# Antibody mutations against a UPF0033 domain-containing protein

The target is a UPF0033 domain-containing protein from Euryarchaeota.

Target sequence: MYADKTVNCVGSCQSPMLLIQGEMAVLERGQVMQVTADRHDLVEAVRSWADENGHTIEEEHVASGVTTLIVRKGAAPAAKAT

Starting antibody Fv, numbered sequentially along each chain: VH: QVQLQESGPGLVKPSETLSLTCTVSGFIVSDHVWHWVRQAPGKGLEWLGVITDSRMTIYNTPFTSRLTISVDTSKNQFSLKLSSVTAADTAVYYCARLDTEDGAHWGQGTLVTVSS VL: EIVLTQSPDFQSVTPKEKVTITCRASQSVINNLHWYQQKPDQSPKLLIKHASTLESGIPSRFSGSGSGTDFTLTINSLEAEDAATYYCQQDFGVPYTFGQGTKLEIK

Predicted complex (target, then binder):
Amino acid sequence: MYADKTVNCVGSCQSPMLLIQGEMAVLERGQVMQVTADRHDLVEAVRSWADENGHTIEEEHVASGVTTLIVRKGAAPAAKAT
Amino acid sequence: QVQLQESGPGLVKPSETLSLTCTVSGFIVSDHVWHWVRQAPGKGLEWLGVITDSRMTIYNTPFTSRLTISVDTSKNQFSLKLSSVTAADTAVYYCARLDTEDGAHWGQGTLVTVSS
Amino acid sequence: EIVLTQSPDFQSVTPKEKVTITCRASQSVINNLHWYQQKPDQSPKLLIKHASTLESGIPSRFSGSGSGTDFTLTINSLEAEDAATYYCQQDFGVPYTFGQGTKLEIK
């Protein structure tokens, strides 16, 4: 899998949503971030966060209790096109 | 045992820079994520910002132009600088580790008064 | 920014009563909602993590429930030592935010 950034939250992962959002913030629109997680609640949080922020989960992969998400950075929500 | 201890001047003049240091024991400062939170007298808690173990910083929106958080690995410390202070910056300042997996760790807090 | 709104702002309660404090988030935080207790002149103390998990060393009279946008902290049989201000806090989104606080006094 190709990704512009990788966030690994398998086992010990400090402040995972903070990390994920900080790494996404430095990406350009259309770039991708890989997130790996072994907790269902974190995977759900990443899905919900991506949806709320206009990002797309392009791939989801589960192997041996580890979920890999490929998250493409979308456009920031905007009130009007300019 | 993990302990966080804030230190710095308790009185700062308006327009100057508020500078605080958090001394960490029990953890290696460069391996963890560190937060600053403040509380104006009689008011609620306000998150100021964070520095990660990769040295990424994220600041709360009102502070993005005035706040700097940094780490000094040689002293096992992390620090806060808040520039151009006014009376509205008078508060108790806390350093904290907010990773709930290991429980939360807070310093005791230090009151900083901004007064002419 | 995710706004957390607590209710009530203030409550005066007789010992041994059941107390309920609510926290409503402006958008879903899933279970990334935590409860803190703060007594006068003290640092905040974590009570409940991830909406419903009791922190080690916290009395079992404290419990938390909810998910998404609506959360509740419950104190089943109030003790005098529970007089404090209670805050909900979310770490789902950046910036981290706290509720405005609920001050609890014992009659």

All structures and binding effects here come from computed models of the complex, not from measurements.

## The CDR1 loops and CDR-L3

Q: In round 1, does light Gly93Ser do anything to predicted binding?

A: Not really, it is neutral. This CDR-L3 position only grazes the target's Gln21, whether it holds glycine or serine. The starting design stays in place.

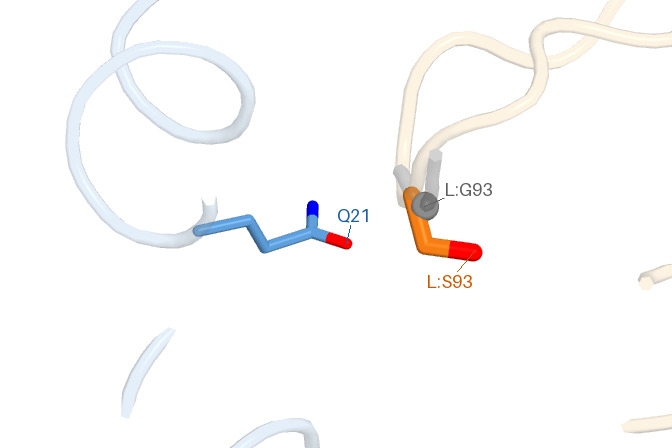
Light Gly93Ser beside the target's Gln21, with the old side chain in gray, the new one in orange and the target in blue. Each close-up shows one of several predicted models, with close polar atoms joined by dashes; the text follows the consensus of the predictions, so the two can differ.

Q: True or false: heavy Ser30Gly, in round 2, strengthens predicted binding.

A: False; it is essentially unchanged. Neither residue makes a lasting contact with the target from this spot in CDR-H1, so the hydroxyl appears dispensable. The mutation is not kept.

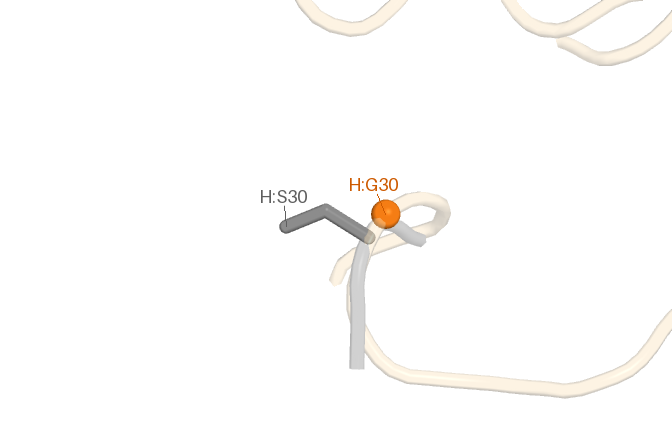
Heavy Ser30Gly, with no target residue near enough to be drawn.

Q: Before I order light Gln27Asn from round 3, is it expected to hurt binding?

A: No, it is essentially neutral. The mutation shortens an amide side chain in CDR-L1 by one carbon, and both versions merely brush the target's Glu52. It is set aside.

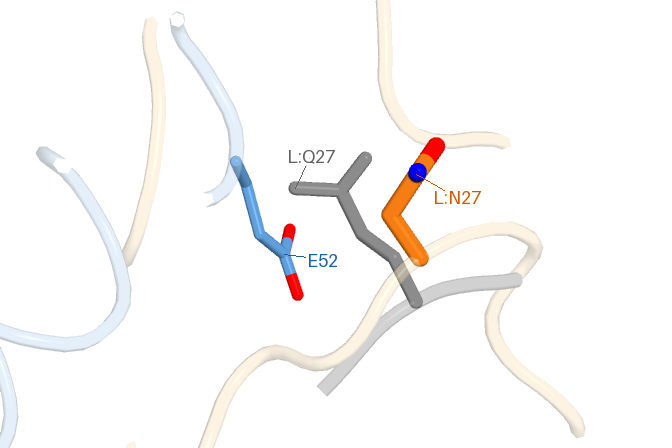
Light Gln27Asn and the target's Glu52.

Q: Does heavy His32Ser, in round 4, change modelled binding at all?

A: Not appreciably. Histidine and serine both hydrogen-bond to the target's Gln14 from CDR-H1, which suggests that a small polar group can do the ring's job. The best design so far keeps histidine.

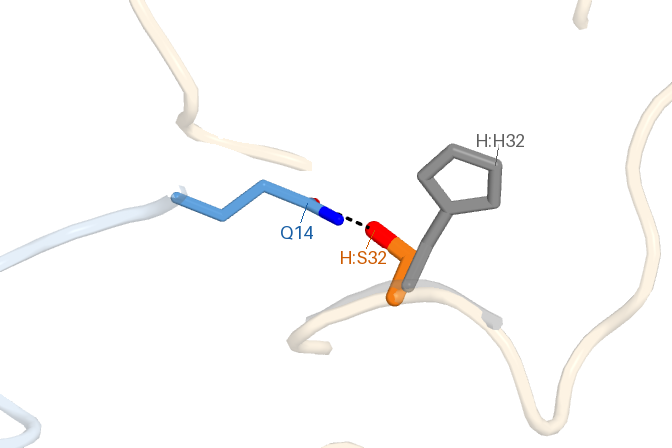
Heavy His32Ser beside the target's Gln14.

Q: True or false: heavy Val33Ile, in round 5, strengthens predicted binding.

A: True, and by a large margin. Valine in this CDR-H1 position only skims the target's Gln14, Ser15 and Leu18, whereas isoleucine packs against Gln14 and Leu18. Heavy Thr52 also gains contact with the target's Leu19. The extra carbon probably fills space where a target loop meets a helix with exposed hydrophobic residues. This becomes the best design so far.

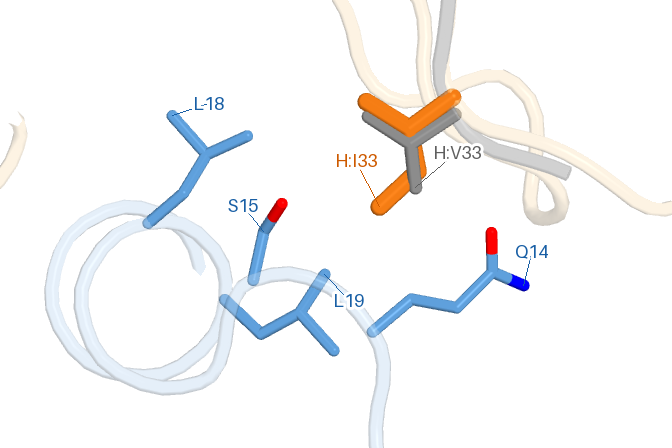
Heavy Val33Ile among the target's Gln14, Ser15, Leu18 and Leu19.

## CDR-H3 and CDR-L3

Q: Before I order heavy Gly103Ser/light Gly93Ser from round 6, is the pair expected to hurt binding?

A: No, it is predicted to help. Heavy position 103 has no steady contact before or after, and light position 93 still only grazes the target's Gln21. Elsewhere, heavy Glu101 settles against the target's Pro16, while heavy Met56 loses the target's Leu19.

A shift in CDR-H3 is plausible, since light Gly93Ser alone is neutral in round 1. That round uses a different background, however, and heavy Gly103Ser is never tried alone. Both mutations are carried forward.

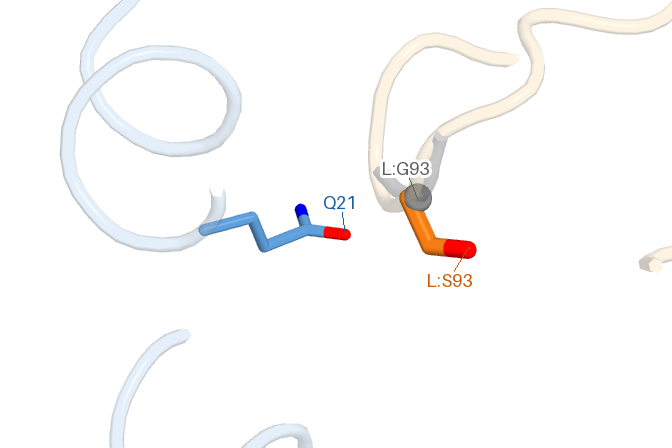
Light Gly93Ser near the target's Gln21.

Q: In round 7, does light Val94Lys/Tyr96Leu do anything to predicted binding?

A: Yes, it weakens it greatly. Beforehand, light Val94 rests against the target's Gln21 and hydrogen-bonds to it through the backbone, while light Tyr96 lightly touches the target's Ser15 and Leu18. The mutant cannot be placed on the target reliably, so its contacts are unknown. A charge near a hydrophobic surface or the loss of a supporting aromatic ring could be responsible. The pair is dropped.

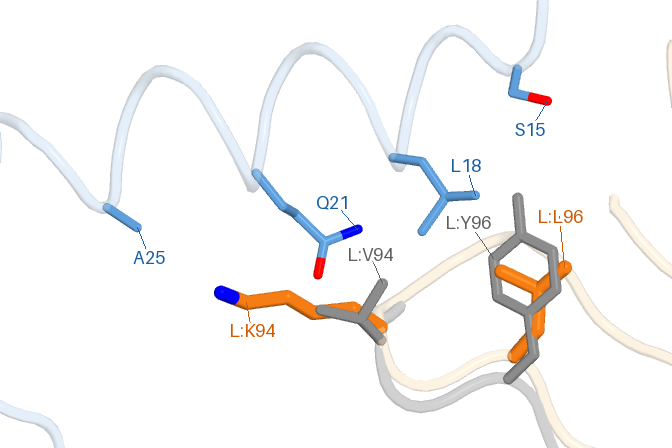
Light Val94Lys/Tyr96Leu with the target's Ser15, Leu18, Gln21 and Ala25.

Q: True or false: heavy Leu98Gly, in round 8, strengthens modelled binding.

A: False; it gets much weaker. Either residue hardly reaches the target's Ser15, so the effect looks indirect. Heavy Ile33 and Thr52 lose their packing against the target's Leu19, and heavy Glu101 leaves the target's Pro16, although light Ser93 gains a hydrogen bond to the target's Gln21. Leucine may brace CDR-H3 in a way that flexible glycine cannot, and it stays.

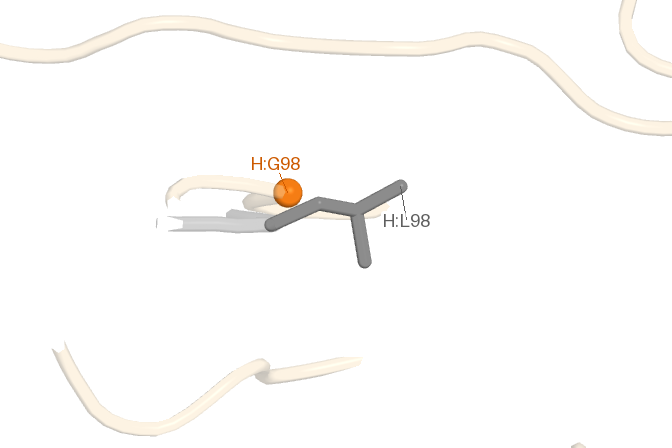
Heavy Leu98Gly, with no target residue close enough to show.

Q: Before heavy Asp99His from round 9 goes on my order sheet, is it predicted to hurt?

A: Yes, modelled binding suffers. Both side chains lie against the target's Gln14. Heavy Ile33 loses the target's Leu19, while light Ser93 again gains its bond to the target's Gln21. The bulkier ring or the missing negative charge may disturb nearby loops, but the contacts do not settle the cause. Aspartate is retained.

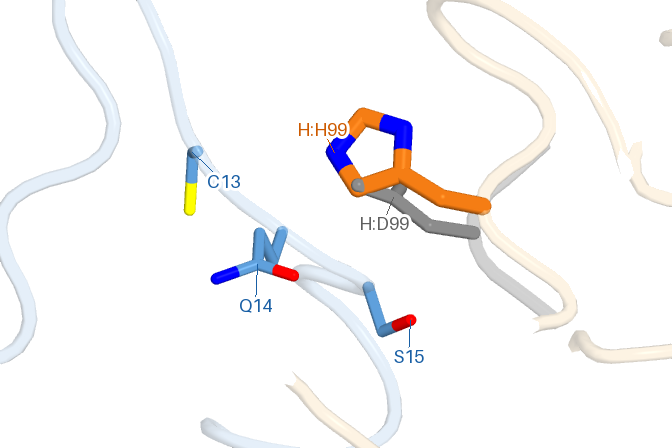
Heavy Asp99His beside the target's Cys13, Gln14 and Ser15.

## Along the target's helices

Q: Does light Asn32Phe, in round 10, affect computed binding at all?

A: Yes, it strengthens it. Asparagine in this CDR-L1 position scarcely meets the target's Met17, but phenylalanine packs against Met17, Leu42 and Ala45. These target residues form a nonpolar patch across two helices, which probably suits an aromatic ring better than a short amide. Light Ser93 also gains a hydrogen bond to the target's Gln21, while light Ile30 loses the target's Ser48. The mutation joins the best design so far.

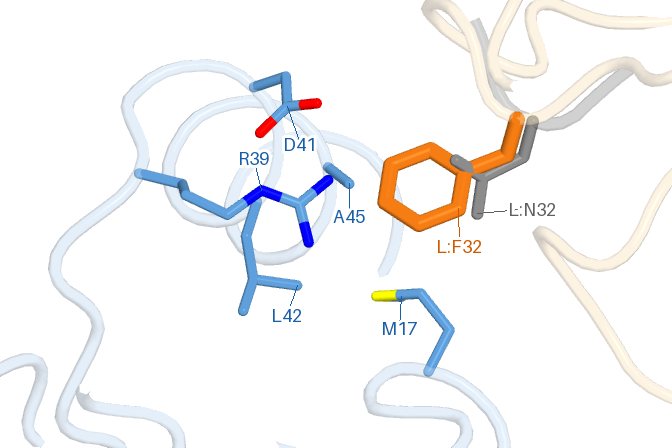
Light Asn32Phe among the target's Met17, Arg39, Asp41, Leu42 and Ala45.

Q: True or false: heavy Val50Ile, in round 11, strengthens predicted binding.

A: False; it gets weaker. Both residues press against the target's Leu18 from CDR-H2, and the mutant loses the hydrogen bond between heavy His32 and the target's Gln14. Valine already reaches its partner here, unlike at heavy position 33, so an extra carbon may only crowd its neighbors. Valine stays.

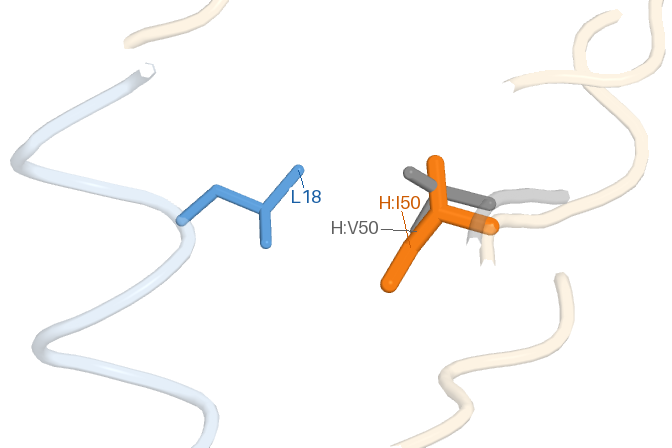
Heavy Val50Ile and the target's Leu18.

Q: Before I order light Val94Pro from round 12, is it expected to hurt binding?

A: Yes, predicted binding suffers. Proline packs against the target's Leu18 as well as Gln21, but valine's backbone hydrogen bond to Gln21 disappears. Proline has no backbone NH to donate, and the added packing apparently fails to compensate. The mutation is not kept.

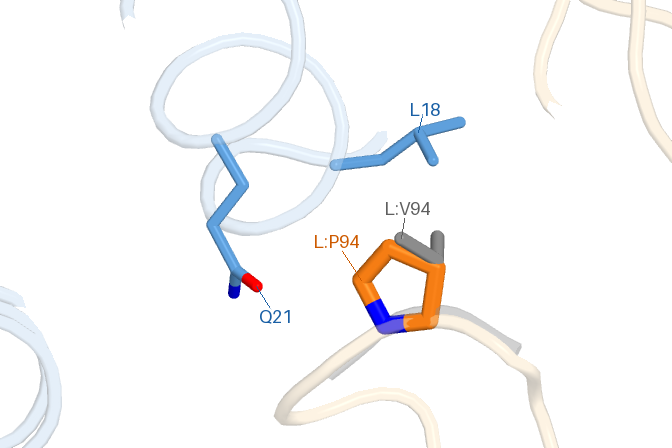
Light Val94Pro beside the target's Leu18 and Gln21.

## The target's loops and neighboring helix surfaces

Q: In round 13, does heavy Thr52Val/Arg97Thr do anything to modelled binding?

A: Not really, the pair is neutral. Heavy position 52 skims the target's Leu18 and Leu19 either way, and heavy position 97 gives up a faint contact with the target's Gln14. Heavy Arg55 gains a salt bridge to the target's Glu23, but heavy Asp31 loses its backbone bond to Gln14 and heavy Ile33 loses Leu19. Gains and losses may cancel, and neither mutation is kept.

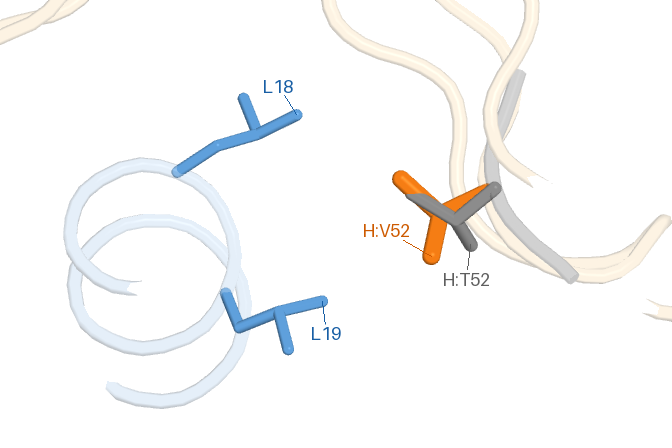
Heavy Thr52Val near the target's Leu18 and Leu19.

Q: True or false: heavy His32Tyr/Asp99Ser, in round 14, strengthens predicted binding.

A: False; it is about the same. Tyrosine replaces histidine's hydrogen bond to the target's Gln14 with packing. Serine only brushes the target's Gln14 and Ser15, where aspartate packs against Gln14. A new hydrogen bond from heavy Glu101 to the backbone of the target's Ser15 may offset the losses. The best design so far is unchanged.

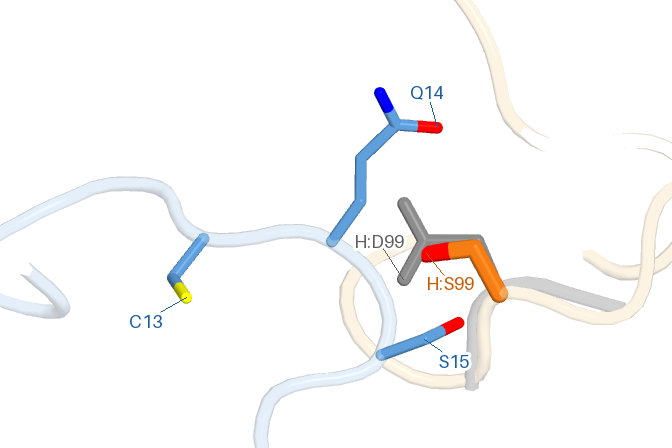
Heavy Asp99Ser with the target's Cys13, Gln14 and Ser15.

Q: Before I order heavy Glu101Asp/light Ile30Ser from round 15, is the pair predicted to hurt?

A: Yes, computed binding suffers. The shorter aspartate keeps the salt bridge to the target's Arg39 but no longer packs against its Pro16. Light Ile30 lies against the target's Glu44 and Ala45, whereas serine keeps only Ala45, and light Phe32 loses the target's Leu42. Reduced packing is a likely cause, though the blame cannot be divided. Both mutations are dropped.

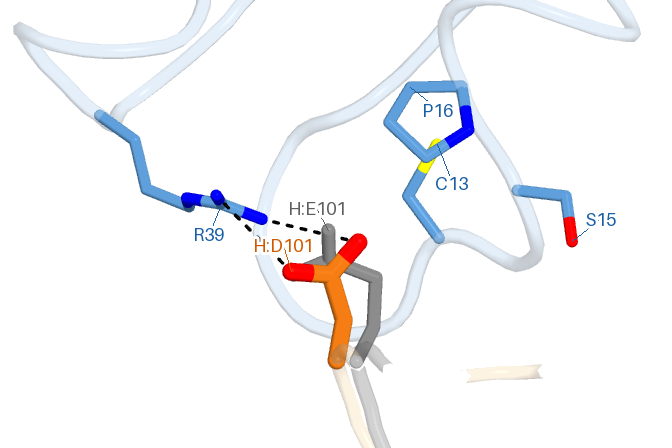
Heavy Glu101Asp with the target's Cys13, Ser15, Pro16 and Arg39.

Q: Does heavy Glu101Asp/light Ser93Arg, in round 16, change predicted binding at all?

A: Yes, it weakens it. Aspartate again holds the target's Arg39 and loses its Pro16. Arginine trades serine's hydrogen bond to the target's Gln21 for packing, and hydrogen-bonds to the target's Asn53. Heavy Glu101Asp is a suspect because rounds 15 and 16 share it, but it is never tested alone. The pair is not kept.

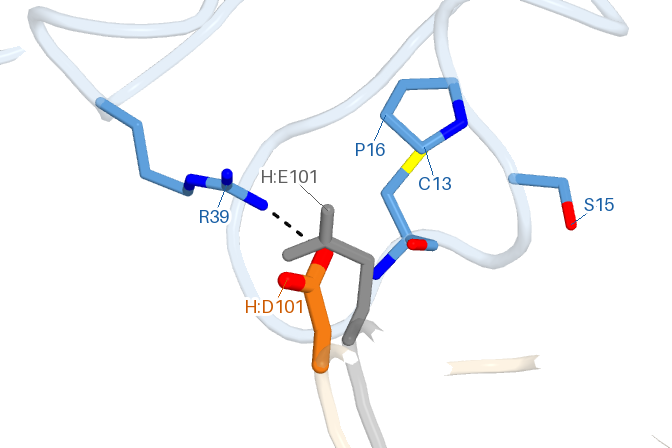
Heavy Glu101Asp beside the target's Cys13, Ser15, Pro16 and Arg39.

## The whole interface

The best design overall comes from round 10 and carries heavy Val33Ile/Gly103Ser and light Asn32Phe/Gly93Ser. Its interface is modelled with confidence, and its predicted binding is far better than that of the starting design.

Final sequence: VH: QVQLQESGPGLVKPSETLSLTCTVSGFIVSDHIWHWVRQAPGKGLEWLGVITDSRMTIYNTPFTSRLTISVDTSKNQFSLKLSSVTAADTAVYYCARLDTEDSAHWGQGTLVTVSS VL: EIVLTQSPDFQSVTPKEKVTITCRASQSVINFLHWYQQKPDQSPKLLIKHASTLESGIPSRFSGSGSGTDFTLTINSLEAEDAATYYCQQDFSVPYTFGQGTKLEIK

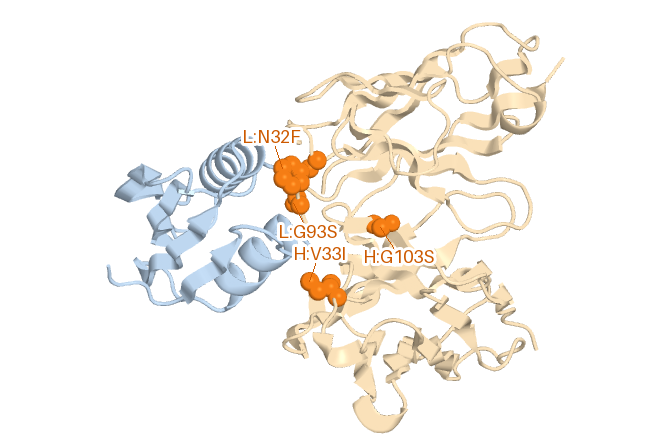
The final complex, with the target in pale blue, the binder in pale orange and the side chains that differ from the start as orange spheres.

The predictions favor hydrophobic side chains that reach loosely contacted parts of the target's helices. Isoleucine at heavy 33 covers the target's Gln14, Leu18 and Leu19, and phenylalanine at light 32 covers its Met17, Leu42 and Ala45. Around them, heavy Val50 and Ile58 meet the target's Leu18, while light Ile30 and Phe92 line the target helix bearing Ala45.

Polar contacts complete the modelled interface. The target's Gln14 bonds to the backbone at heavy 31 and 33 and to heavy 32, where histidine or serine serves. The target's Gln21 bonds to light Ser93 and the backbone of light Val94, and its Asp41 bonds to light Asn31. Glutamate at heavy 101 is long enough to engage both the target's Pro16 and Arg39. The serines at heavy 103 and light 93 are supported only as a pair.

The predictions argue against proline at light 94, glycine at heavy 98, histidine at heavy 99 and isoleucine at heavy 50. They also disfavor light Val94Lys/Tyr96Leu and both pairs that shorten heavy Glu101. Overall, they favor adding nonpolar bulk where there is room, while keeping the backbone bond at light 94 and residues such as heavy Leu98 that seem to hold a loop in shape.